# Side-chain swaps in a minibinder against a DUF4829 domain

The target is the DUF4829 domain-containing protein from Romboutsia lituseburensis.

Target sequence: MLIFTFCVTVKSEGFGPIEDAEQVVREYFLLKNEKNVDKLSSLLVTNESLSSIEEQLKYLDKTSLIYIKEETNESILNAYLKNNQLINPQNLKVYKVNYEVSYNDSSPTRYKNGMYESWFFVVRKNNNSKWLIDINDIH

Starting binder: QNEEEEKEEIEMILDAMFQFYKKNEDKASSKDLKKLRKLIKQAAKLYRKGATLEEIEPVFKKFLEVIKKIQ

A model of the two together, with the target as the first chain:
Amino acid sequence: MLIFTFCVTVKSEGFGPIEDAEQVVREYFLLKNEKNVDKLSSLLVTNESLSSIEEQLKYLDKTSLIYIKEETNESILNAYLKNNQLINPQNLKVYKVNYEVSYNDSSPTRYKNGMYESWFFVVRKNNNSKWLIDINDIH
Amino acid sequence: QNEEEEKEEIEMILDAMFQFYKKNEDKASSKDLKKLRKLIKQAAKLYRKGATLEEIEPVFKKFLEVIKKIQ
């Protein structure tokens, strides 16, 4: 908890209201459970229509973030950057995320309950831009 | 330093638990899968709270016992 101490001399690591990339991933799971399409879409770097998001939420019963850690494997980061050459490496953070998903009774059988692992590629246009999730292979 | 190495080892345990879970997902009973998921969530909760390796190992041991039964 940060109380407003800018205390420790000048090397305090106090974080102001700056949105960080990991928090965006945590917010993604909260908004999916709330089924708030507009706010959820605002976290995404997406060229897909809102209808794709709405369909995923239609069948979702619950999703839970189990654990998250930053991915530092250069092969994974470089594979993304090769296909996204306008993104500077300092504007990319990758998280390996384990999460659980359950679907409601109306879902097609291809929607399977269980635990999943995905890389969340979180990017920003520049140092002053919001972090956004580039959705890929996420349930 | 010791804490960072221990944190990394616990992360490796979590990764291993997930890999074992996925390898057995298609052949395990629904009851066993539910138990495996519960143990993974217990370990993940301990990790988030900054638990030591000593605190995580009993959960991992129980997890491996369930895996052994499935094979």
């Amino acid at each position: 908890m940060l109380i407003f101490t800018f205390c420790v001399t000048v090397k305090s690591e106090g974080f102001g209201p700056i949105e960080d990339a990991e928090q965006v991933v945590r917010e993604y799971f909260l908004l999916k459970n709330e089924k708030n399409v507009d706010k959820l879409s605002s976290l995404l770097v997406t060229n897909e229509s809102l209808s794709s998001i709405e369909e995923q939420l239609k069948y979702l019963d619950k999703t839970s973030l189990i654990y998250i850690k930053e991915e530092t494997n250069e092969s994974i980061l470089n594979a993304y950057l090769k296909n996204n050459q306008l993104i500077n490496p300092q504007n990319l953070k990758v998280y390996k995320v384990n999460y659980e998903v359950s679907y409601n009774d109306s879902s097609p059988t291809r929607y399977k309950n269980g635990m999943y692992e995905s890389w969340f590629f979180v990017v920003r246009k520049n140092n002053n831009s919001k972090w956004l999730i580039d959705i890929n292979d996420i349930h | 330093q010791n804490e960072e190495e221990e944190k990394e080892e616990i992360e490796m345990i979590l990764d291993a638990m997930f890999q074992f879970y996925k390898k057995n997902e298609d052949k395990a009973s629904s009851k066993d899968l539910k138990k495996l998921r519960k143990l993974i969530k217990q370990a993940a909760k301990l990790y988030r709270k900054g638990a030591t390796l000593e605190e995580i190992e009993p959960v991992f041991k129980k997890f491996l016992e369930v895996i052994k039964k499935i094979q």

All structures and binding effects here are computed, and it would take experiments to confirm them.

## 1. R48T

Predicted binding strength for the R48T mutant is higher than for the starting design, our first reference. Arg48, on the binder's second helix, hydrogen-bonds to the backbone of target Ile66, while threonine makes no lasting contact. Binder Ala44 and Tyr47 now pack against target Tyr67 and Lys69 respectively, though binder Phe18 loses target Asn98 and binder Lys22 loses its backbone hydrogen bond to target Met115. The shorter side chain may let this end of the helix settle closer. R48T joins the reference.

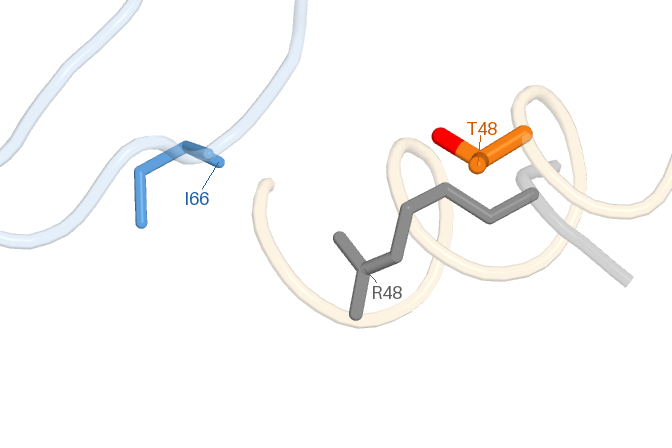
R48T beside target Ile66, with the old side chain gray, the new one orange and target residues blue. Only one of the repeated predictions is pictured each time, with dashes for its possible hydrogen bonds; the text follows the consensus of the predictions, so the two can differ.

## 2. E11S, F18L, Y47E

For this triple mutant, predicted binding deteriorates sharply, and no reliable complex emerges. In the reference, binder Glu11 and Tyr47 rest against target Lys69, while Phe18, on the first helix, covers target Met115, Tyr116 and Glu117. Leucine lacks that broad, flat face, but the three swaps share the blame.

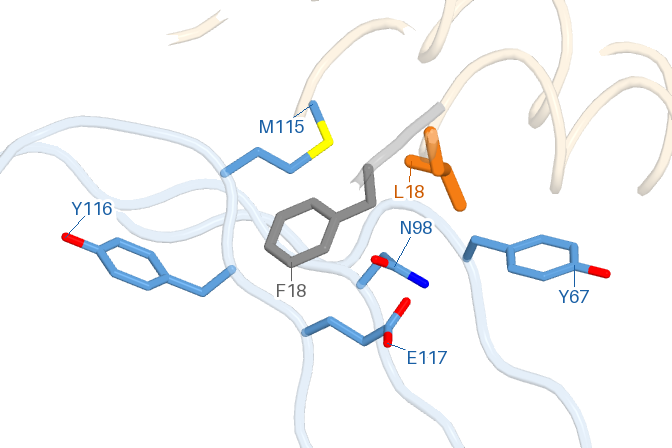
F18L with target Tyr67, Asn98, Met115, Tyr116 and Glu117.

## 3. E11R, I40T, Y47F

Here's the takeaway for E11R, I40T and Y47F: modelled binding gets much worse. Binder Arg11 lies against target Tyr67 and Lys69, putting positive charge beside a lysine. Thr40 still touches target Met115, with less hydrophobic surface than isoleucine, and Phe47 gives up the Lys69 contact. The salt bridge to Lys69 passes from binder Asp15 to Glu8. Both the charge reversal and the more polar residue at 40 are plausible costs.

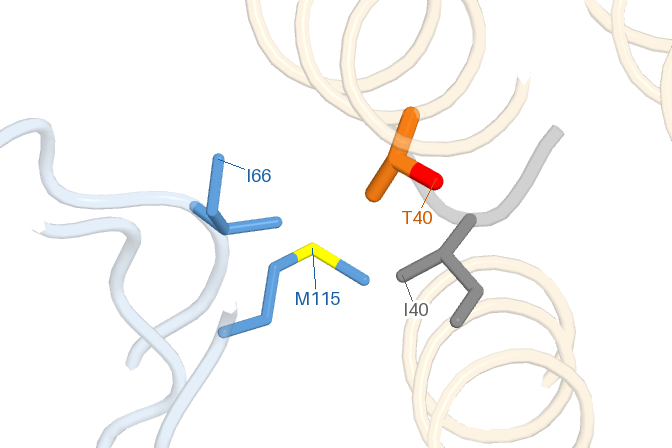
I40T with target Ile66 and Met115.

## 4. Y47E

Binding for Y47E alone is computed to be weaker than for the reference. Binder Tyr47 packs against target Lys69, and you might expect glutamate to pair with that lysine, but it finds no stable partner. Binder Lys41 also comes off target Met115. An unpaired acid may be unwelcome at this edge of the interface.

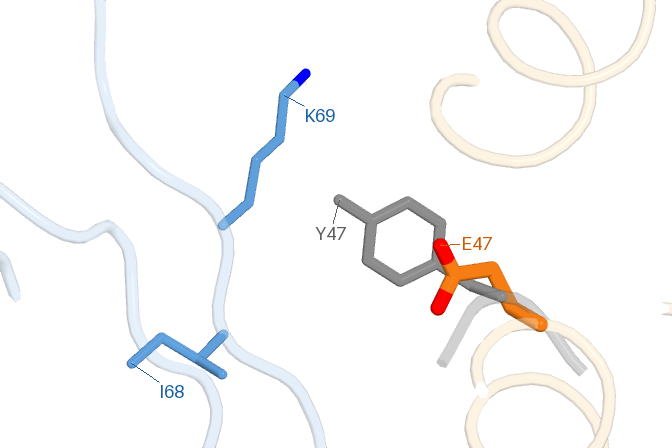
Y47E with target Ile68 and Lys69.

## 5. D15H

For D15H, binding to the target is expected to deteriorate. Asp15, on the binder's first helix, forms salt bridges with target Lys69 and Lys96, at the price of sitting near target Glu117. Histidine turns that repulsion into a hydrogen bond but gives up the bridges. Charge pairing with the lysines appears to be worth more.

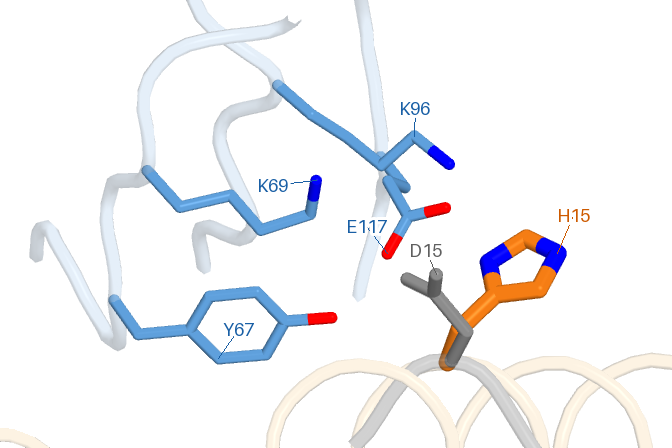
D15H with target Tyr67, Lys69, Lys96 and Glu117.

## 6. E11K, I40E

The takeaway for E11K with I40E is a steep predicted loss of binding. The model cannot place this binder with confidence, so we have only the old contacts to go on. Lys11 would bring a like charge to target Lys69, and Glu40 would put a carboxylate where isoleucine shields the greasy side chain of target Met115. Either could be damaging.

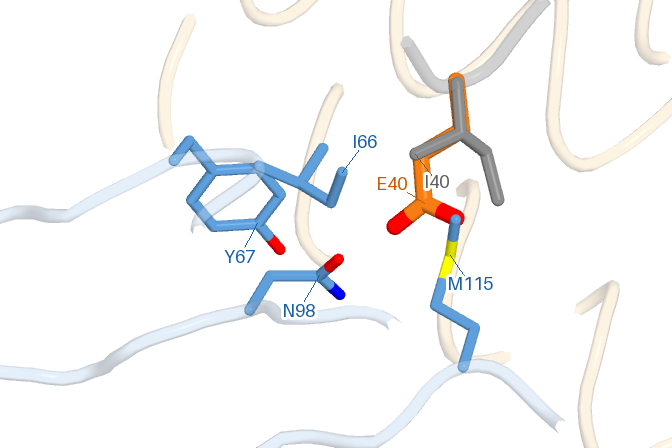
I40E laid onto the reference pose, with target Ile66, Tyr67, Asn98 and Met115.

## 7. Y21I

Predicted binding strength for Y21I falls far below the reference. Tyr21, on the binder's first helix, packs against target Met115, which isoleucine only grazes. The second helix suffers too: binder Arg37 loses its salt bridge to target Glu100, and Lys41 stops packing on target Ile66 and Met115. Aromatic rings pair well with methionine, and this one probably helps seat both helices around it.

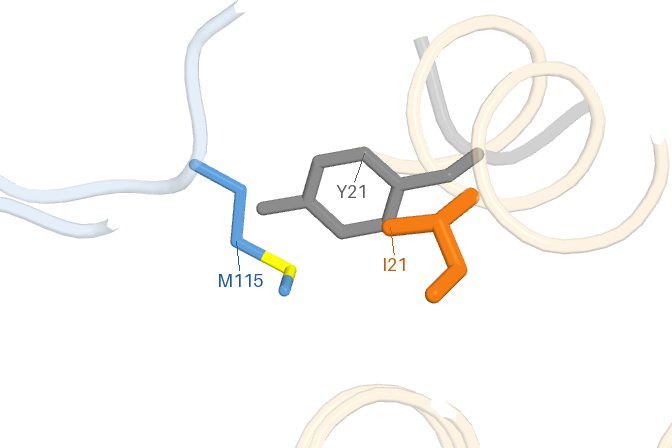
Y21I with target Met115.

## 8. E11R, L14Q, F18L

For this mutant, modelled binding deteriorates badly, with no trustworthy docking arrangement. All three swaps fall on the binder's first helix. Arginine reverses the charge beside target Lys69, glutamine replaces the hydrophobic Leu14 against target Tyr67, and leucine removes the ring over target Met115, Tyr116 and Glu117. Their effects cannot be separated.

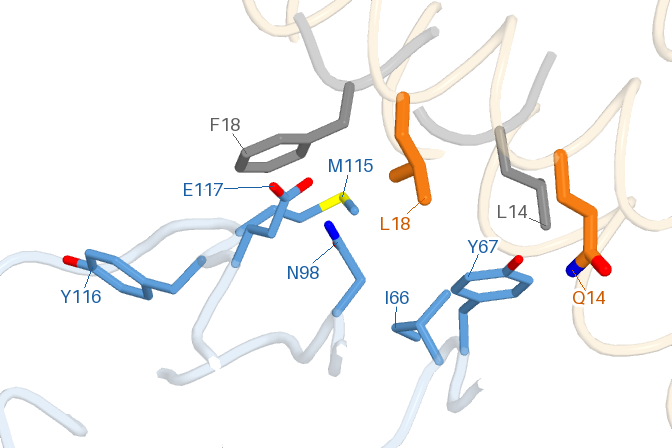
F18L and L14Q with target Ile66, Tyr67, Asn98, Met115, Tyr116 and Glu117.

## 9. F18H

Here's the takeaway for F18H: predicted binding drops heavily. Binder His18 keeps the packing on target Tyr116 and Glu117 and adds a hydrogen bond to target Asn98, but it loses target Met115, as does binder Lys41. As a lone swap, this is good evidence that the site prefers a nonpolar ring to a smaller, polar one, even with an extra hydrogen bond on offer.

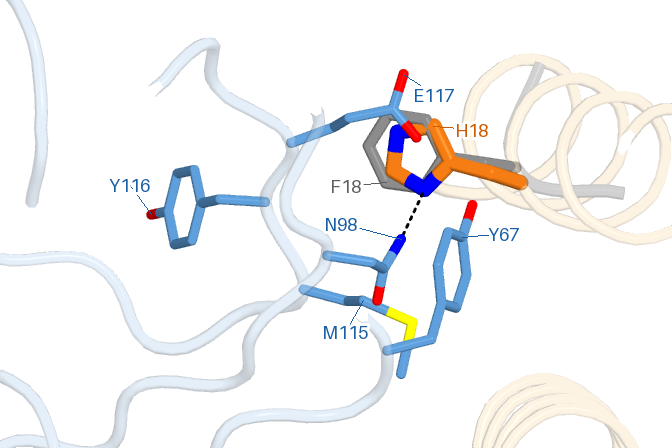
F18H with target Tyr67, Asn98, Met115, Tyr116 and Glu117.

## 10. I40F, Y47D

Computed binding strength for I40F with Y47D is much lower than for the reference. Binder Phe40 reaches beyond target Met115 to Ile66 and Asn98, while Asp47 leaves target Lys69 and only brushes Tyr67. Binder Lys41 and Ala44 lose packing on target Met115 and Tyr67 respectively. The bulky ring may prop the helix away, though the acid at 47 is also suspect, given Y47E.

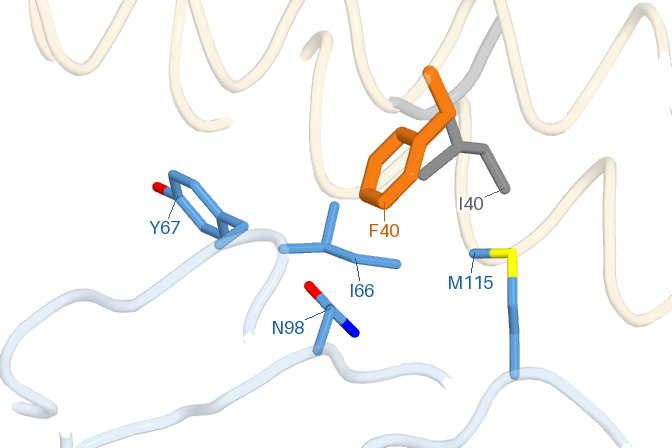
I40F with target Ile66, Tyr67, Asn98 and Met115.

## 11. E11Q, K22V, K41R

For this combination, binding is expected to deteriorate greatly. Binder Gln11 still rests on target Lys69, now without a complementary charge. Val22 loses the light touch lysine had on target Met115. Arg41 keeps the packing on target Ile66 and the salt bridge to Glu100, but misses Met115, and binder Tyr47 leaves Lys69. These modest changes don't readily explain so large a drop.

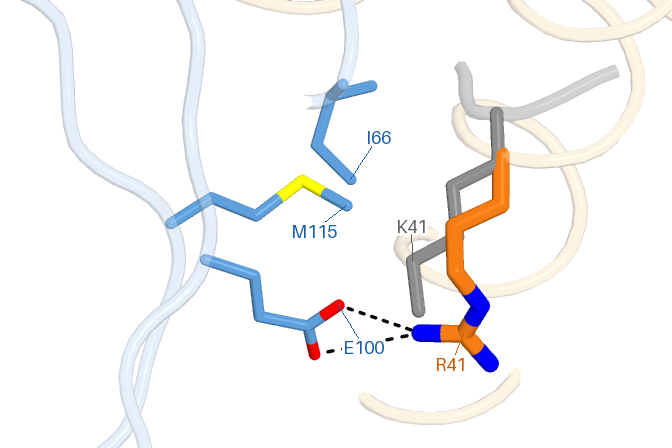
K41R with target Ile66, Glu100 and Met115.

## 12. L14P, Y21W

The takeaway for L14P with Y21W is weaker predicted binding. The binder docks differently: Pro14 meets target Ser118 and Trp119, where leucine met Tyr67, and Trp21 has no persistent contact to replace tyrosine's with target Met115. Proline tends to disrupt helices and tryptophan may not fit, so either could drive the move.

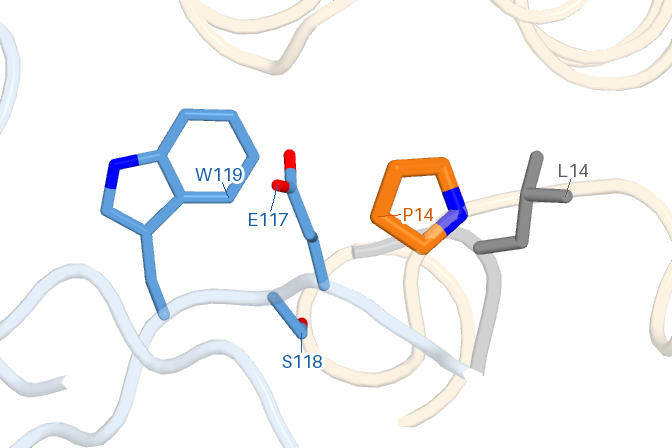
L14P with the old binder laid onto the new pose, showing target Glu117, Ser118 and Trp119.

## 13. L14R, K41E

Predicted binding strength for L14R with K41E is far lower than for the reference, and no convincing complex forms. Binder Lys41 lays its hydrocarbon stem across target Ile66 and Met115 and pairs its tip with Glu100, so glutamate would turn attraction into repulsion. Arg14 also adds charge where leucine packs on target Tyr67.

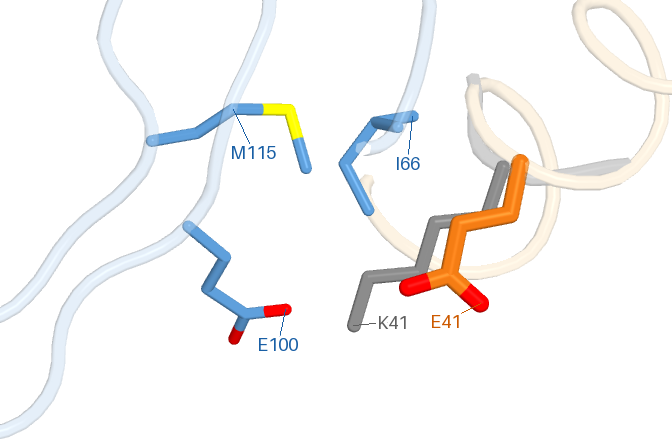
K41E with target Ile66, Glu100 and Met115.

## 14. L14Y, K41R, E57L

For this triple mutant, modelled binding improves. Binder Tyr14 keeps leucine's packing on target Tyr67 and adds a hydrogen bond to Asn98. Arg41 preserves lysine's contacts with target Ile66, Met115 and Glu100, and position 57, on the third helix, stays off the target.

Binder Glu11 takes over the salt bridge to target Lys69 from Asp15, Phe18 regains target Asn98, and Tyr21 hydrogen-bonds to the target's Met115 backbone, though Ala44 leaves Tyr67. Tyr14 is a tempting explanation, since it adds polar bonding without sacrificing packing, but no mutant isolates it. All three swaps enter the reference.

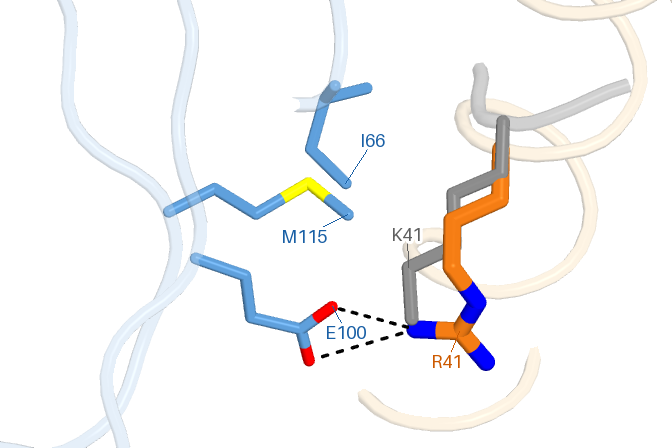
K41R with target Ile66, Glu100 and Met115.

## 15. R37A

Here's the takeaway for R37A: predicted binding weakens. In the current reference, Arg37 on the binder's second helix packs against target Met115 without its earlier salt bridge. Alanine still touches Met115, but binder Tyr21 loses its hydrogen bond to that residue's backbone. The long side chain probably helps enclose the methionine and steady the tyrosine.

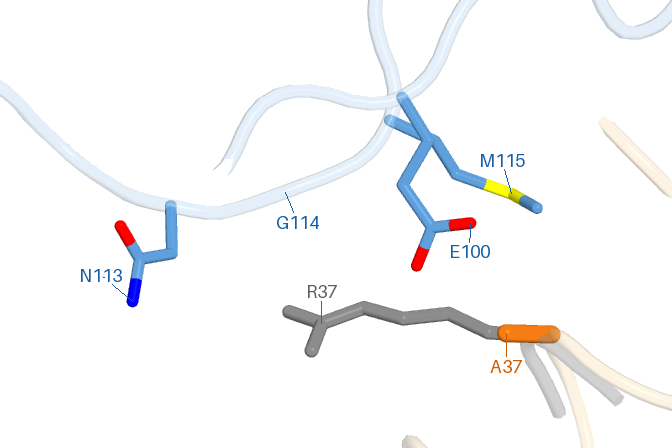
R37A with target Glu100, Asn113, Gly114 and Met115.

## 16. Q1M, Y47A

Computed binding strength for Q1M with Y47A is higher than for the reference. The binder's first residue has no regular target contact either way. Tyr47 by now packs on target Tyr67, and alanine keeps that contact, so the ring looks dispensable. A small, helix-friendly residue may fit more easily, but the contacts don't clearly explain the gain, especially as binder Asp15 edges back toward target Glu117. Both swaps are kept.

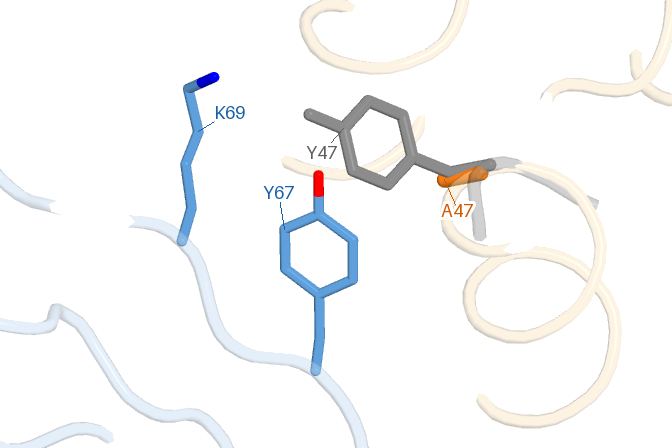
Y47A with target Tyr67 and Lys69.

## 17. F18R, A47M

For F18R with A47M, predicted binding deteriorates severely, leaving no dependable binding mode. Arginine puts a flexible, charged chain where binder Phe18 covers target Asn98, Met115, Tyr116 and Glu117, and methionine adds bulk beside target Tyr67. Given F18H, I suspect position 18, though A47M may contribute.

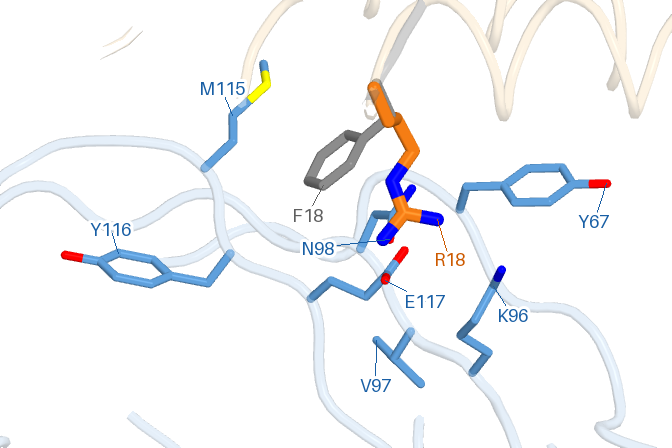
F18R laid onto the reference pose, with target Tyr67, Lys96, Val97, Asn98, Met115, Tyr116 and Glu117.

## The final design and what the target wants

The best design is mutant 16, which carries Q1M, L14Y, K41R, Y47A, R48T and E57L. Its interface is modelled with confidence, and it is predicted to bind far better than the starting design.

Final binder: MNEEEEKEEIEMIYDAMFQFYKKNEDKASSKDLKKLRKLIRQAAKLATKGATLEEILPVFKKFLEVIKKIQ

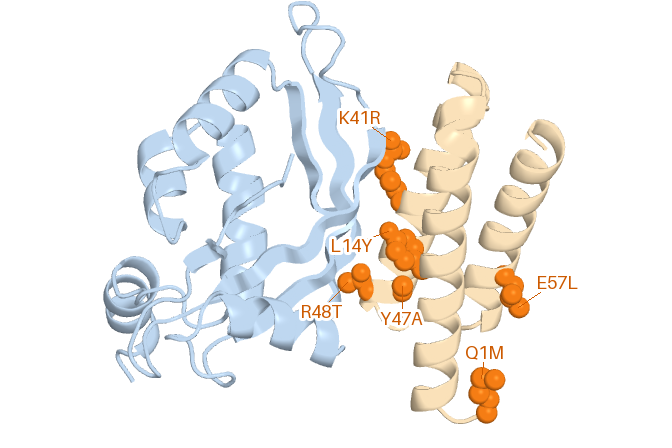
The whole final complex, with the target pale blue, the binder pale orange and side chains that differ from the start as orange spheres.

The predictions favor two helices lying across the target's strands and enclosing its Met115. On the binder, that means Phe18 and Tyr21, backed by the long Arg37, all supported by single swaps. The mid-sized hydrophobic Ile40 also seems worth keeping, though it was only changed alongside other positions. Against target Ile66 and Tyr67, the model favors small binder residues, Ala44 and Ala47, with a short Thr48 beyond them. Binder Tyr14 suits the spot between target Tyr67 and Asn98.

Around this core, the predictions favor matched charges: binder acids at 11 and 15 facing target Lys69 and Lys96, and a long basic residue at 41 facing target Glu100. They argue against polar replacements at binder position 18, losing the ring at 21 or the acid at 15, and adding an acid at 47. With less certainty, they also disfavor reversing the charge at 11 or 41.